Fitting a nanobody to a C-type lectin domain

A protein surface that mixes aromatic rings with charged side chains poses a chemical problem. A binder can gain by covering the rings, but any polar group it buries gives up water and needs a new partner. The site studied here, formed mostly by loops of a C-type lectin domain-containing protein from Pancrustacea, is such a surface.

The target sequence is: MRTLAALVLLTAYHASPGKTECGNCVDESLPELNKYSMPIFKFKEKKYYLGIFFKANWFRASQYCRYHGMHLASISSQEENDKLEETIRNYGYSYEHFWVSGTDLAEEGQFFWMSTGRPITFTNWNVGEPNNFKYENGEEENCLELWDRDGKGLKWNDSACSFETYFVCEATP

The starting nanobody (VHH) is: EVQLVESGGGVVQPGGSLRLSCVASRITGLRAYSAWYRQTPGNQRDWLATIDRSGKSYYADSVKGRFTVSRDNAKNTVYLQMNSLRPEDTALYYCRDEHRSYWGQGTLVTVSS

Computed backbone of the complex, before any changes:
């Protein structure tokens, strides 16, 4: 008797769900990439893509990078940070925000590079960051962005993972 | 959707002062980071000042000491106090919600004798 009621309920759920709002869906909202139109650059052995054609939250940006055989970037040195800053400036995006793979979602205050699993050893935080600000809806700042906050260069900030901004993908070797 | 509305622009003499206001139509538009930019014809928008989540402020060198950004969270309003205005401060002034990328329509400031 209980199994028959469950089967009726499961049958009612076979209707395809409608997609009314899916700004983070990989397949429908993301532009097709090709090398002739792409902001691709290199630093040493690393190859990058600047995601400047649309904004995404940290999860969607991560999904986009992975869908295209890349991942959100990690930053291991000041030289690498400087190359990113130079490239972002040359594209005219100096005061914009860019997601990278850093997060402390697993344990508050313990940032690591989600894309590689490596601990963060080089840091370039804006002064006073990370501060894990709590918004009134209870959301905290668990994701790492690049931002020239005060005109003193491209540095790091923790931000709410739900915020939509530009991003940096890094190719996997 | 968030709409940002700037006001307080106008014509002022060199050395004068103006206070710009930026009001958000919804509460989420100004609580994270708010910033002021300006634009002259034929140029990109220039960053002027930012106020962060804790109320700390940051300024471009061109306006440091003359401009002050502040925020009243209860009113969903960000202010730009502009003192010692110069003819080169003539521009359209915009406020921005940095992480949600909302812009106001702009308010014109003209500094002329």
């Amino acid at each position: 008797m209980r199994t028959l009621a469950a089967l009726v309920l499961l049958t009612a759920y076979h209707a395809s769900p409608g997609k009314t709002e899916c700004g983070n869906c990989v397949d429908e909202s993301l532009p097709e990439l090709n090398k002739y139109s792409m902001p691709i650059f290199k630093f040493k052995e690393k190859k990058y893509y600047l995601g400047i054609f649309f904004k995404a939250n940290w999860f969607r940006a991560s999904q986009y990078c992975r869908y295209h055989g890349m991942h959100l970037a990690s930053i291991s040195s000041q030289e690498e940070n400087d190359k990113l800053e130079e490239t972002i400036r040359n594209y005219g995006y100096s005061y914009e925000h860019f997601w990278v793979s850093g997060t402390d979602l697993a344990e508050e205050g313990q940032f690591f590079w989600m894309s590689t699993g490596r601990p963060i050893t080089f840091t370039n935080w804006n002064v006073g960051e990370p501060n894990n600000f709590k918004y009134e809806n209870g959301e905290e700042e668990n994701c790492l962005e690049l931002w020239d906050r005060d005109g003193k260069g491209l540095k790091w900030n923790d931000s709410a993972c739900s915020f939509e901004t530009y991003f940096v993908c890094e190719a996997t070797p | 959707e968030v709409q940002l509305v700037e006001s307080g622009g106008g014509v002022v003499q060199p050395g004068g002062s103006l206070r710009l206001s930026c009001v958000a139509s919804r509460i989420t538009g100004l609580r994270a980071y708010s910033a002021w930019y300006r634009q002259t014809p034929g140029n990109q928008r220039d960053w002027l000042a930012t106020i962060d989540r804790s109320g700390k402020s940051y300024y471009a060198d061109s306006v440091k000491g003359r401009f002050t950004v502040s925020r009243d969270n209860a009113k969903n309003t960000v202010y730009l106090q502009m003192n010692s205005l110069r003819p080169e401060d003539t521009a359209l002034y915009y406020c921005r919600d940095e992480h949600r990328s909302y812009w106001g329509q702009g308010t014109l400031v003209t500094v002329s004798s």

Residues are numbered sequentially along each chain, not by an antibody scheme. All structures are modeled, so read every effect on binding as a prediction, not a measurement. Each mutant is made from the best design so far, the incumbent, and compared with it. Substitutions always refer to the binder.

The first mutant, G29S, changes a CDR1 glycine that has no steady contact with the target. Predicted binding is essentially unchanged. The serine also finds no partner, and small shifts elsewhere bring no net benefit, so the starting design remains the incumbent.

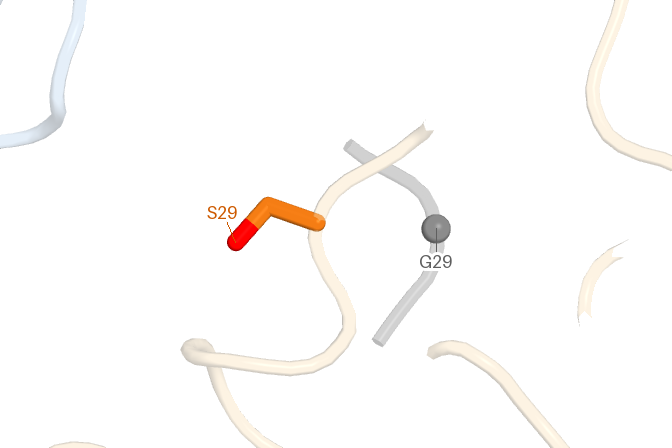
G29S, with the old binder laid onto the new pose and no target residue near enough to draw; close-ups show the old side chain in gray, the new one in orange and target residues in blue. Throughout, dashed lines are the polar contacts of just the one model drawn; the text goes by what most predictions agree on, which may be fewer bonds.

Y59N replaces a CDR2 tyrosine that only grazes target D150. The substitution is predicted to improve binding, and this mutant becomes the incumbent. The asparagine is just as peripheral, but binder Y33 now packs against and hydrogen bonds to target R149, giving up its bond to target N157. Binder H99 also lets go of target H97. The benefit may be indirect, since the contacts at position 59 do not explain it.

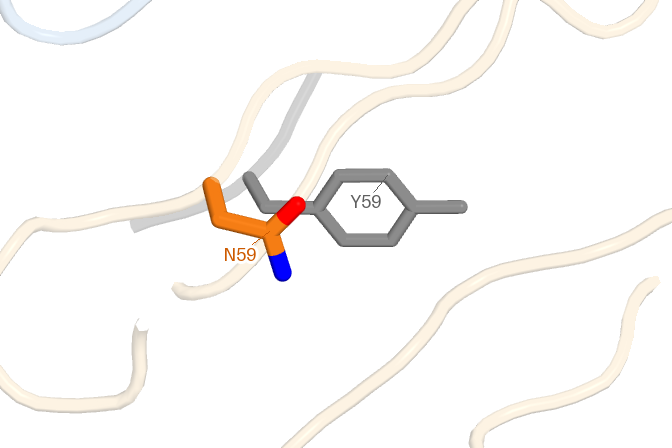
Y59N, with no target residue near enough to draw.

Y33F+R53P alters two loops. In CDR1, Y33 hydrogen bonds to target E129 and R149 and packs against W147 and R149. In CDR2, R53 rests on target F133. Predicted binding is weaker. Both new residues keep the packing, but phenylalanine lacks the hydroxyl that made the hydrogen bonds. That loss is a plausible cause, though proline could also strain CDR2.

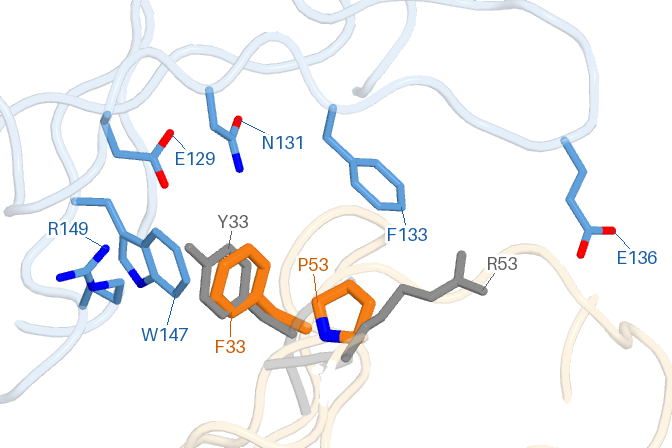
Y33F+R53P, with target E129, N131, F133, E136, W147 and R149.

R53Y changes that arginine alone. It formed salt bridges with target E129 and E141 in the starting design, but in the incumbent it only packs on F133. Tyrosine is predicted to stabilize the complex and is carried forward. It also lies against F133, while binder H99 gains contact with target W147. An aromatic ring probably suits this phenylalanine better than a flexible side chain with an unpaired charge.

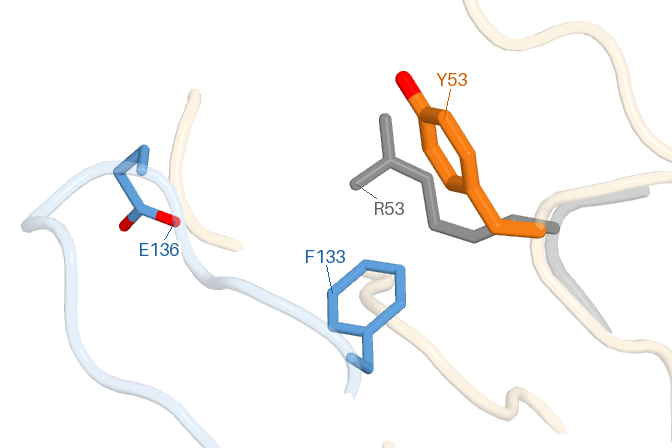
R53Y, with target F133 and E136.

E98G+H99W changes neighbors in CDR3. E98 hydrogen bonds to target H97 through both side chain and backbone, and packs on W147. H99 lies against target H97, W147 and F163 and hydrogen bonds to E145 and N157. Predicted binding is much weaker. Glycine keeps just the backbone bond, and tryptophan touches only H97 and F163. Lost contacts, a looser backbone and the bulky indole may each contribute.

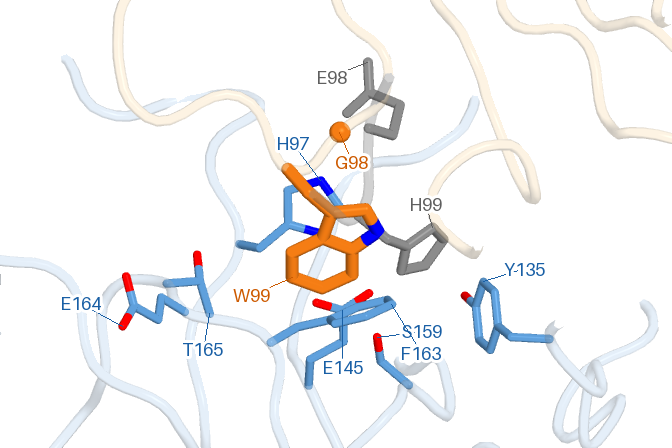
E98G+H99W, with target residues including H97, Y135, E145, S159 and F163.

In A32N+Y33L, both substitutions fall in CDR1, where A32 touches target F133 and Y33 spans target E129, W147 and R149. The pair is predicted to destabilize the complex severely. The mutant cannot be placed reliably on the target, so its contacts cannot be read. Leucine has neither the ring nor the hydroxyl of tyrosine, but the asparagine may share the blame.

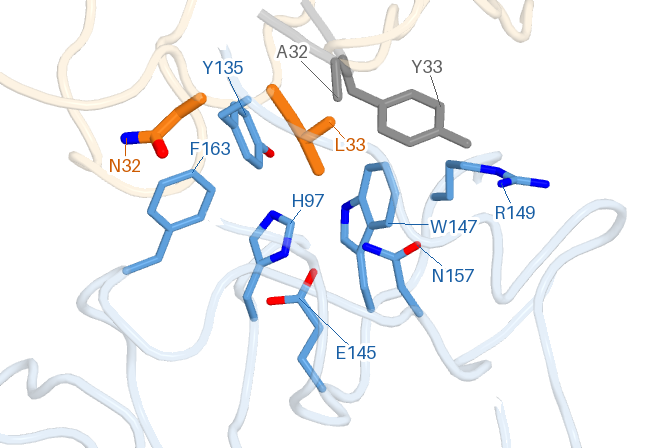
A32N+Y33L, with target residues including Y135, W147, R149, N157 and F163.

S34A removes a hydroxyl from a CDR1 residue with no lasting target contact. Predicted binding stays about level, and the incumbent stands. Alanine makes no contact either. Binder R31 reaches target F133 and binder Y37 leaves target Y95, among shifts that seem to balance out.

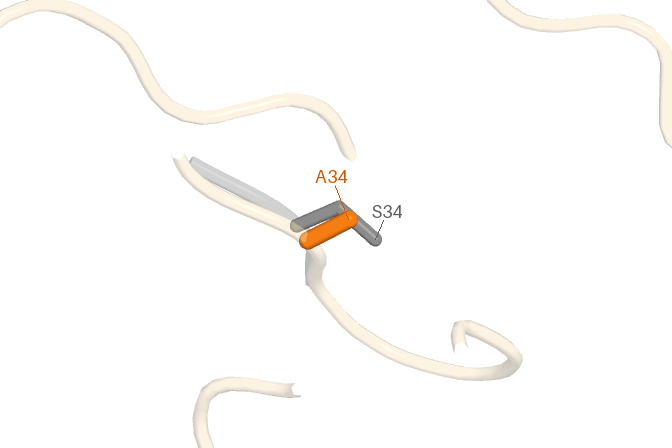
S34A, with no target residue near enough to draw.

R31I+R96H replaces two arginines. R31 in CDR1 has no steady partner. R96 in CDR3 forms a salt bridge with target E96 and a hydrogen bond to the backbone of target Y95, but sits near the positive K55. The predicted effect is negligible, and the pair is not kept. Neither new residue holds on to the target. Relief of repulsion from K55, or new contacts elsewhere, may offset the lost bonds. A salt bridge in a model need not be a large net gain.

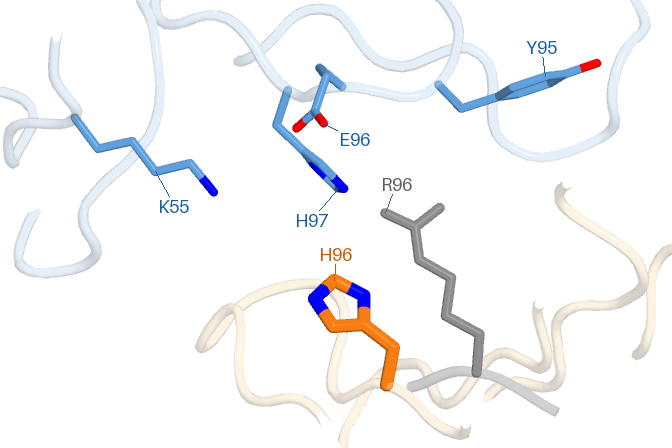
R96H, with target K55, Y95, E96 and H97.

Y33R+E98D changes both the tyrosine bonded to target E129 and the glutamate bonded to target H97, each of which also packs on target W147. The combination is predicted to impair binding greatly. Arginine forms salt bridges with target E129, E141 and D158 and still touches W147, but leaves R149. The shorter aspartate loses H97 and W147 and sits near the like-charged E141. Either substitution could be responsible, and the new salt bridges do not rescue the pair.

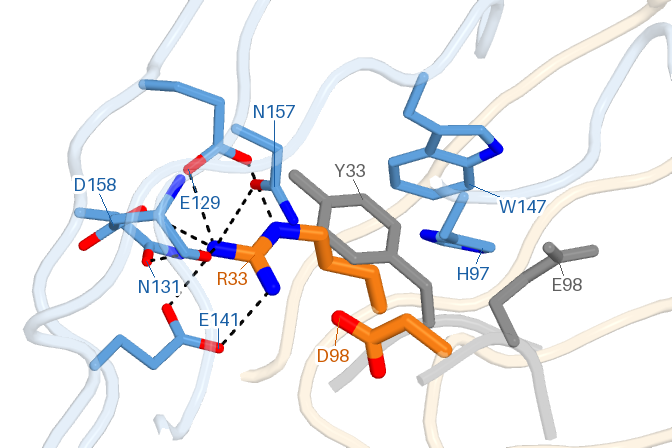
Y33R+E98D, with target H97, E129, N131, E141, W147, N157 and D158.

H99Y changes only the histidine that lies among target H97, W147 and F163 and bonds to E145 and N157. Predicted binding is far weaker. Tyrosine keeps H97, F163 and the N157 bond and adds S159, but loses E145 and W147. Taken with the tryptophan mutant, this suggests that a larger ring fits this spot poorly.

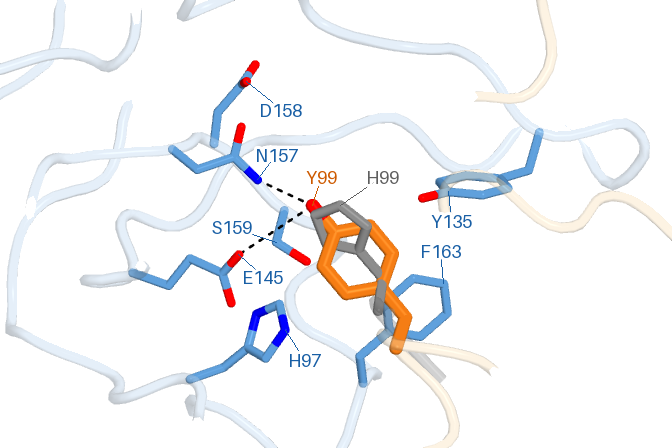
H99Y, with target residues including H97, E145, N157, S159 and F163.

Y58F takes the hydroxyl off a CDR2 tyrosine that packs against target R149 and D150. Predicted binding barely moves, and the incumbent is retained. Phenylalanine covers the same residues, so the hydroxyl appears dispensable.

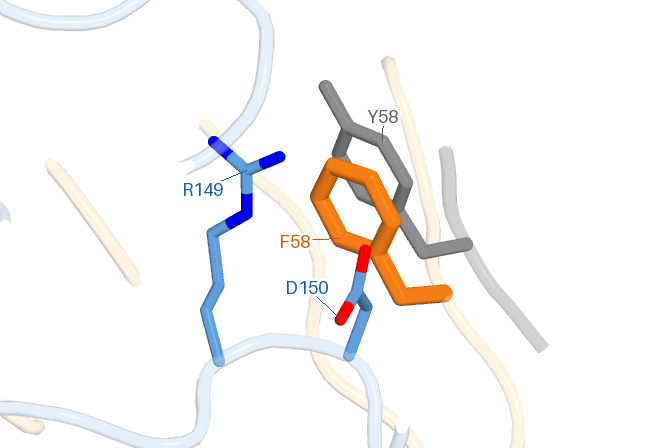
Y58F, with target R149 and D150.

With Y33P, the tyrosine that bonds to target E129 and lies against W147 and R149 changes by itself. This is predicted to destabilize the complex strongly. Proline touches only W147, the binder shifts, and binder A32 and H99 lose contacts as well. The tyrosine probably helps set the whole pose, although proline's backbone constraint may add to the damage.

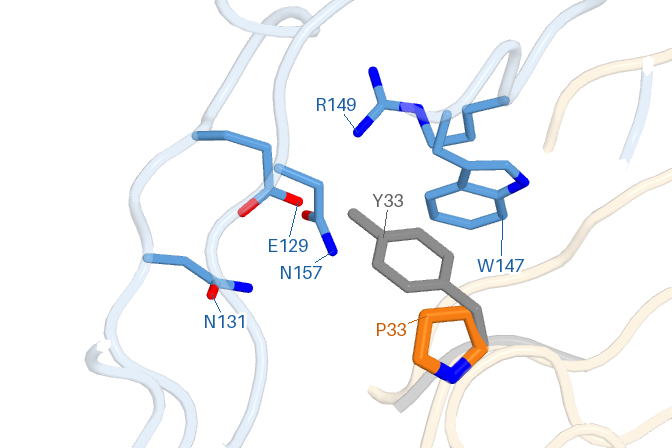
Y33P, with target E129, N131, W147, R149 and N157.

Y33R+Y58D puts charges in place of two tyrosines that pack on target R149, one also reaching W147 and E129, the other D150. Predicted binding is much weaker, and no dependable pose emerges. Removing both rings may leave this patch poorly covered, and an aspartate could repel D150, but the effects cannot be separated.

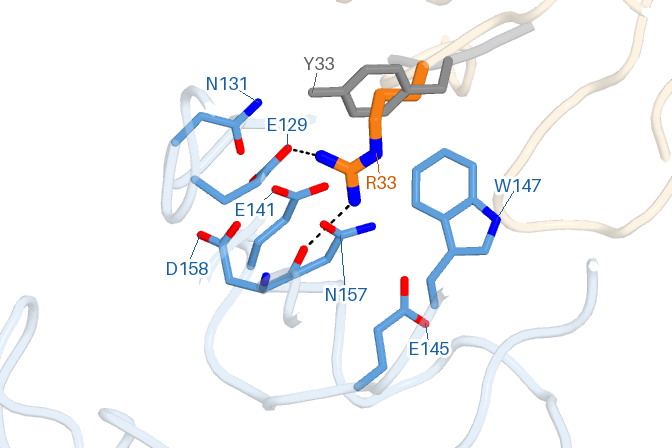
Y33R, with target residues including E129, E141, W147 and D158.

R100K exchanges one positive residue for another where CDR3 rests on target F163. Predicted binding is comparable, so arginine stays. Lysine packs on F163 too, suggesting that either long side chain will serve.

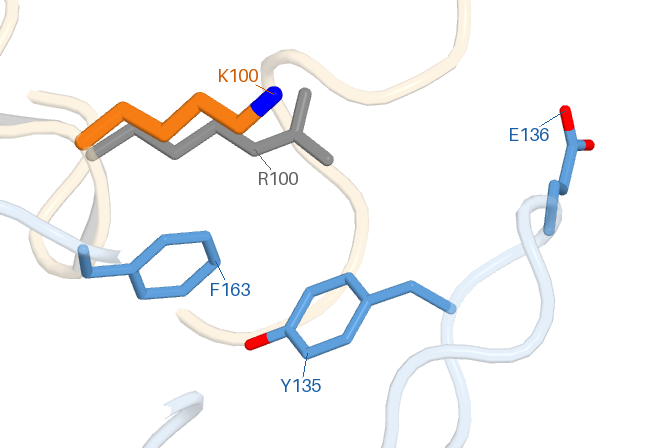
R100K, with target Y135, E136 and F163.

Y58N puts a small amide in place of the ring lying on target R149 and D150. It is predicted to impair binding. Asparagine still touches D150 and gains a hydrogen bond to its backbone, but loses R149. Since phenylalanine is tolerated, a ring against that arginine seems worth more than the new bond.

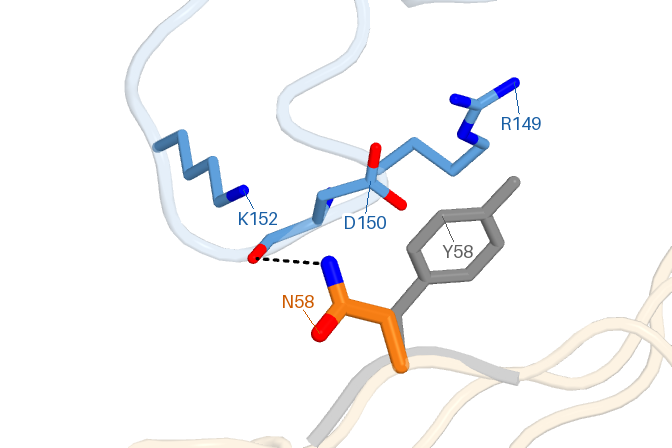
Y58N, with target R149, D150 and K152.

S57A+H99P pairs a CDR2 serine that has no steady target contact with the histidine that packs on target H97, W147 and F163 and bonds to E145 and N157. Predicted binding is stronger, and this mutant becomes the incumbent. Alanine makes no contact and proline touches only F163, while binder T50 gains packing on target W147 and a hydrogen bond to the R149 backbone. Compact proline may fit where larger rings do not and stiffen CDR3, but neither substitution is tested alone. In this combination, the histidine's hydrogen bonds are dispensable.

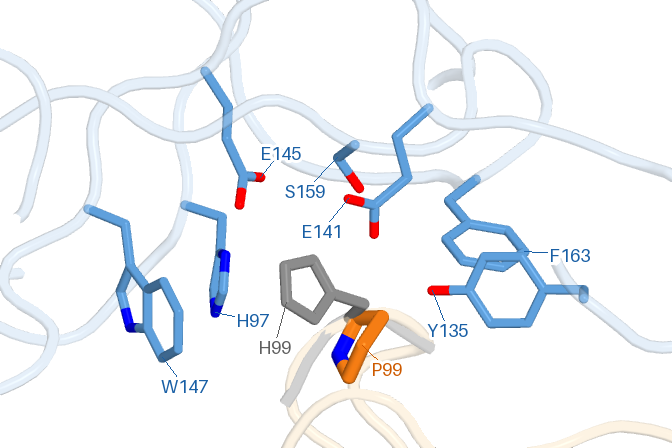
H99P, with target residues including H97, E145, W147 and F163.

The best design overall carries R53Y+S57A+Y59N+H99P. Its predicted binding is far stronger than that of the starting nanobody, and its interface is modeled with confidence.

Its sequence is: EVQLVESGGGVVQPGGSLRLSCVASRITGLRAYSAWYRQTPGNQRDWLATIDYSGKAYNADSVKGRFTVSRDNAKNTVYLQMNSLRPEDTALYYCRDEPRSYWGQGTLVTVSS

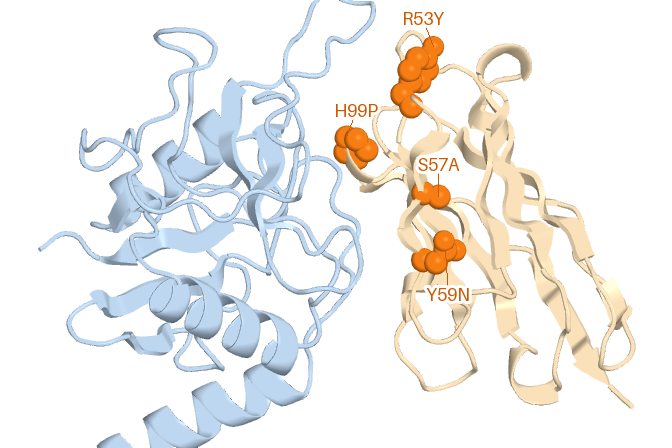
The final complex, with the target in pale blue, the binder in pale orange and the side chains that differ from the start as orange spheres.

For this target, the predictions favor a binder that covers W147, R149, F133 and F163 with well-fitted side chains. Binder position 33 favors tyrosine, with its ring on target W147 and R149 and its hydroxyl bonded to E129 and R149. Position 58 favors an aromatic ring against target R149 and D150, with or without a hydroxyl, and position 53 prefers tyrosine to arginine beside target F133. Against target F163, position 100 accepts arginine or lysine, and position 99 does well as proline, at least alongside A57. Asparagine is favored over tyrosine at 59, for unclear reasons.

Binder E98, which meets target H97 and W147, is prudent to keep, though it is never changed alone. Framework Y37 and W47 cover target Y95, but their importance is untested. The predictions argue against replacing Y33, putting a larger ring at 99, or trading aromatic packing for polar contacts merely because they add hydrogen bonds or salt bridges.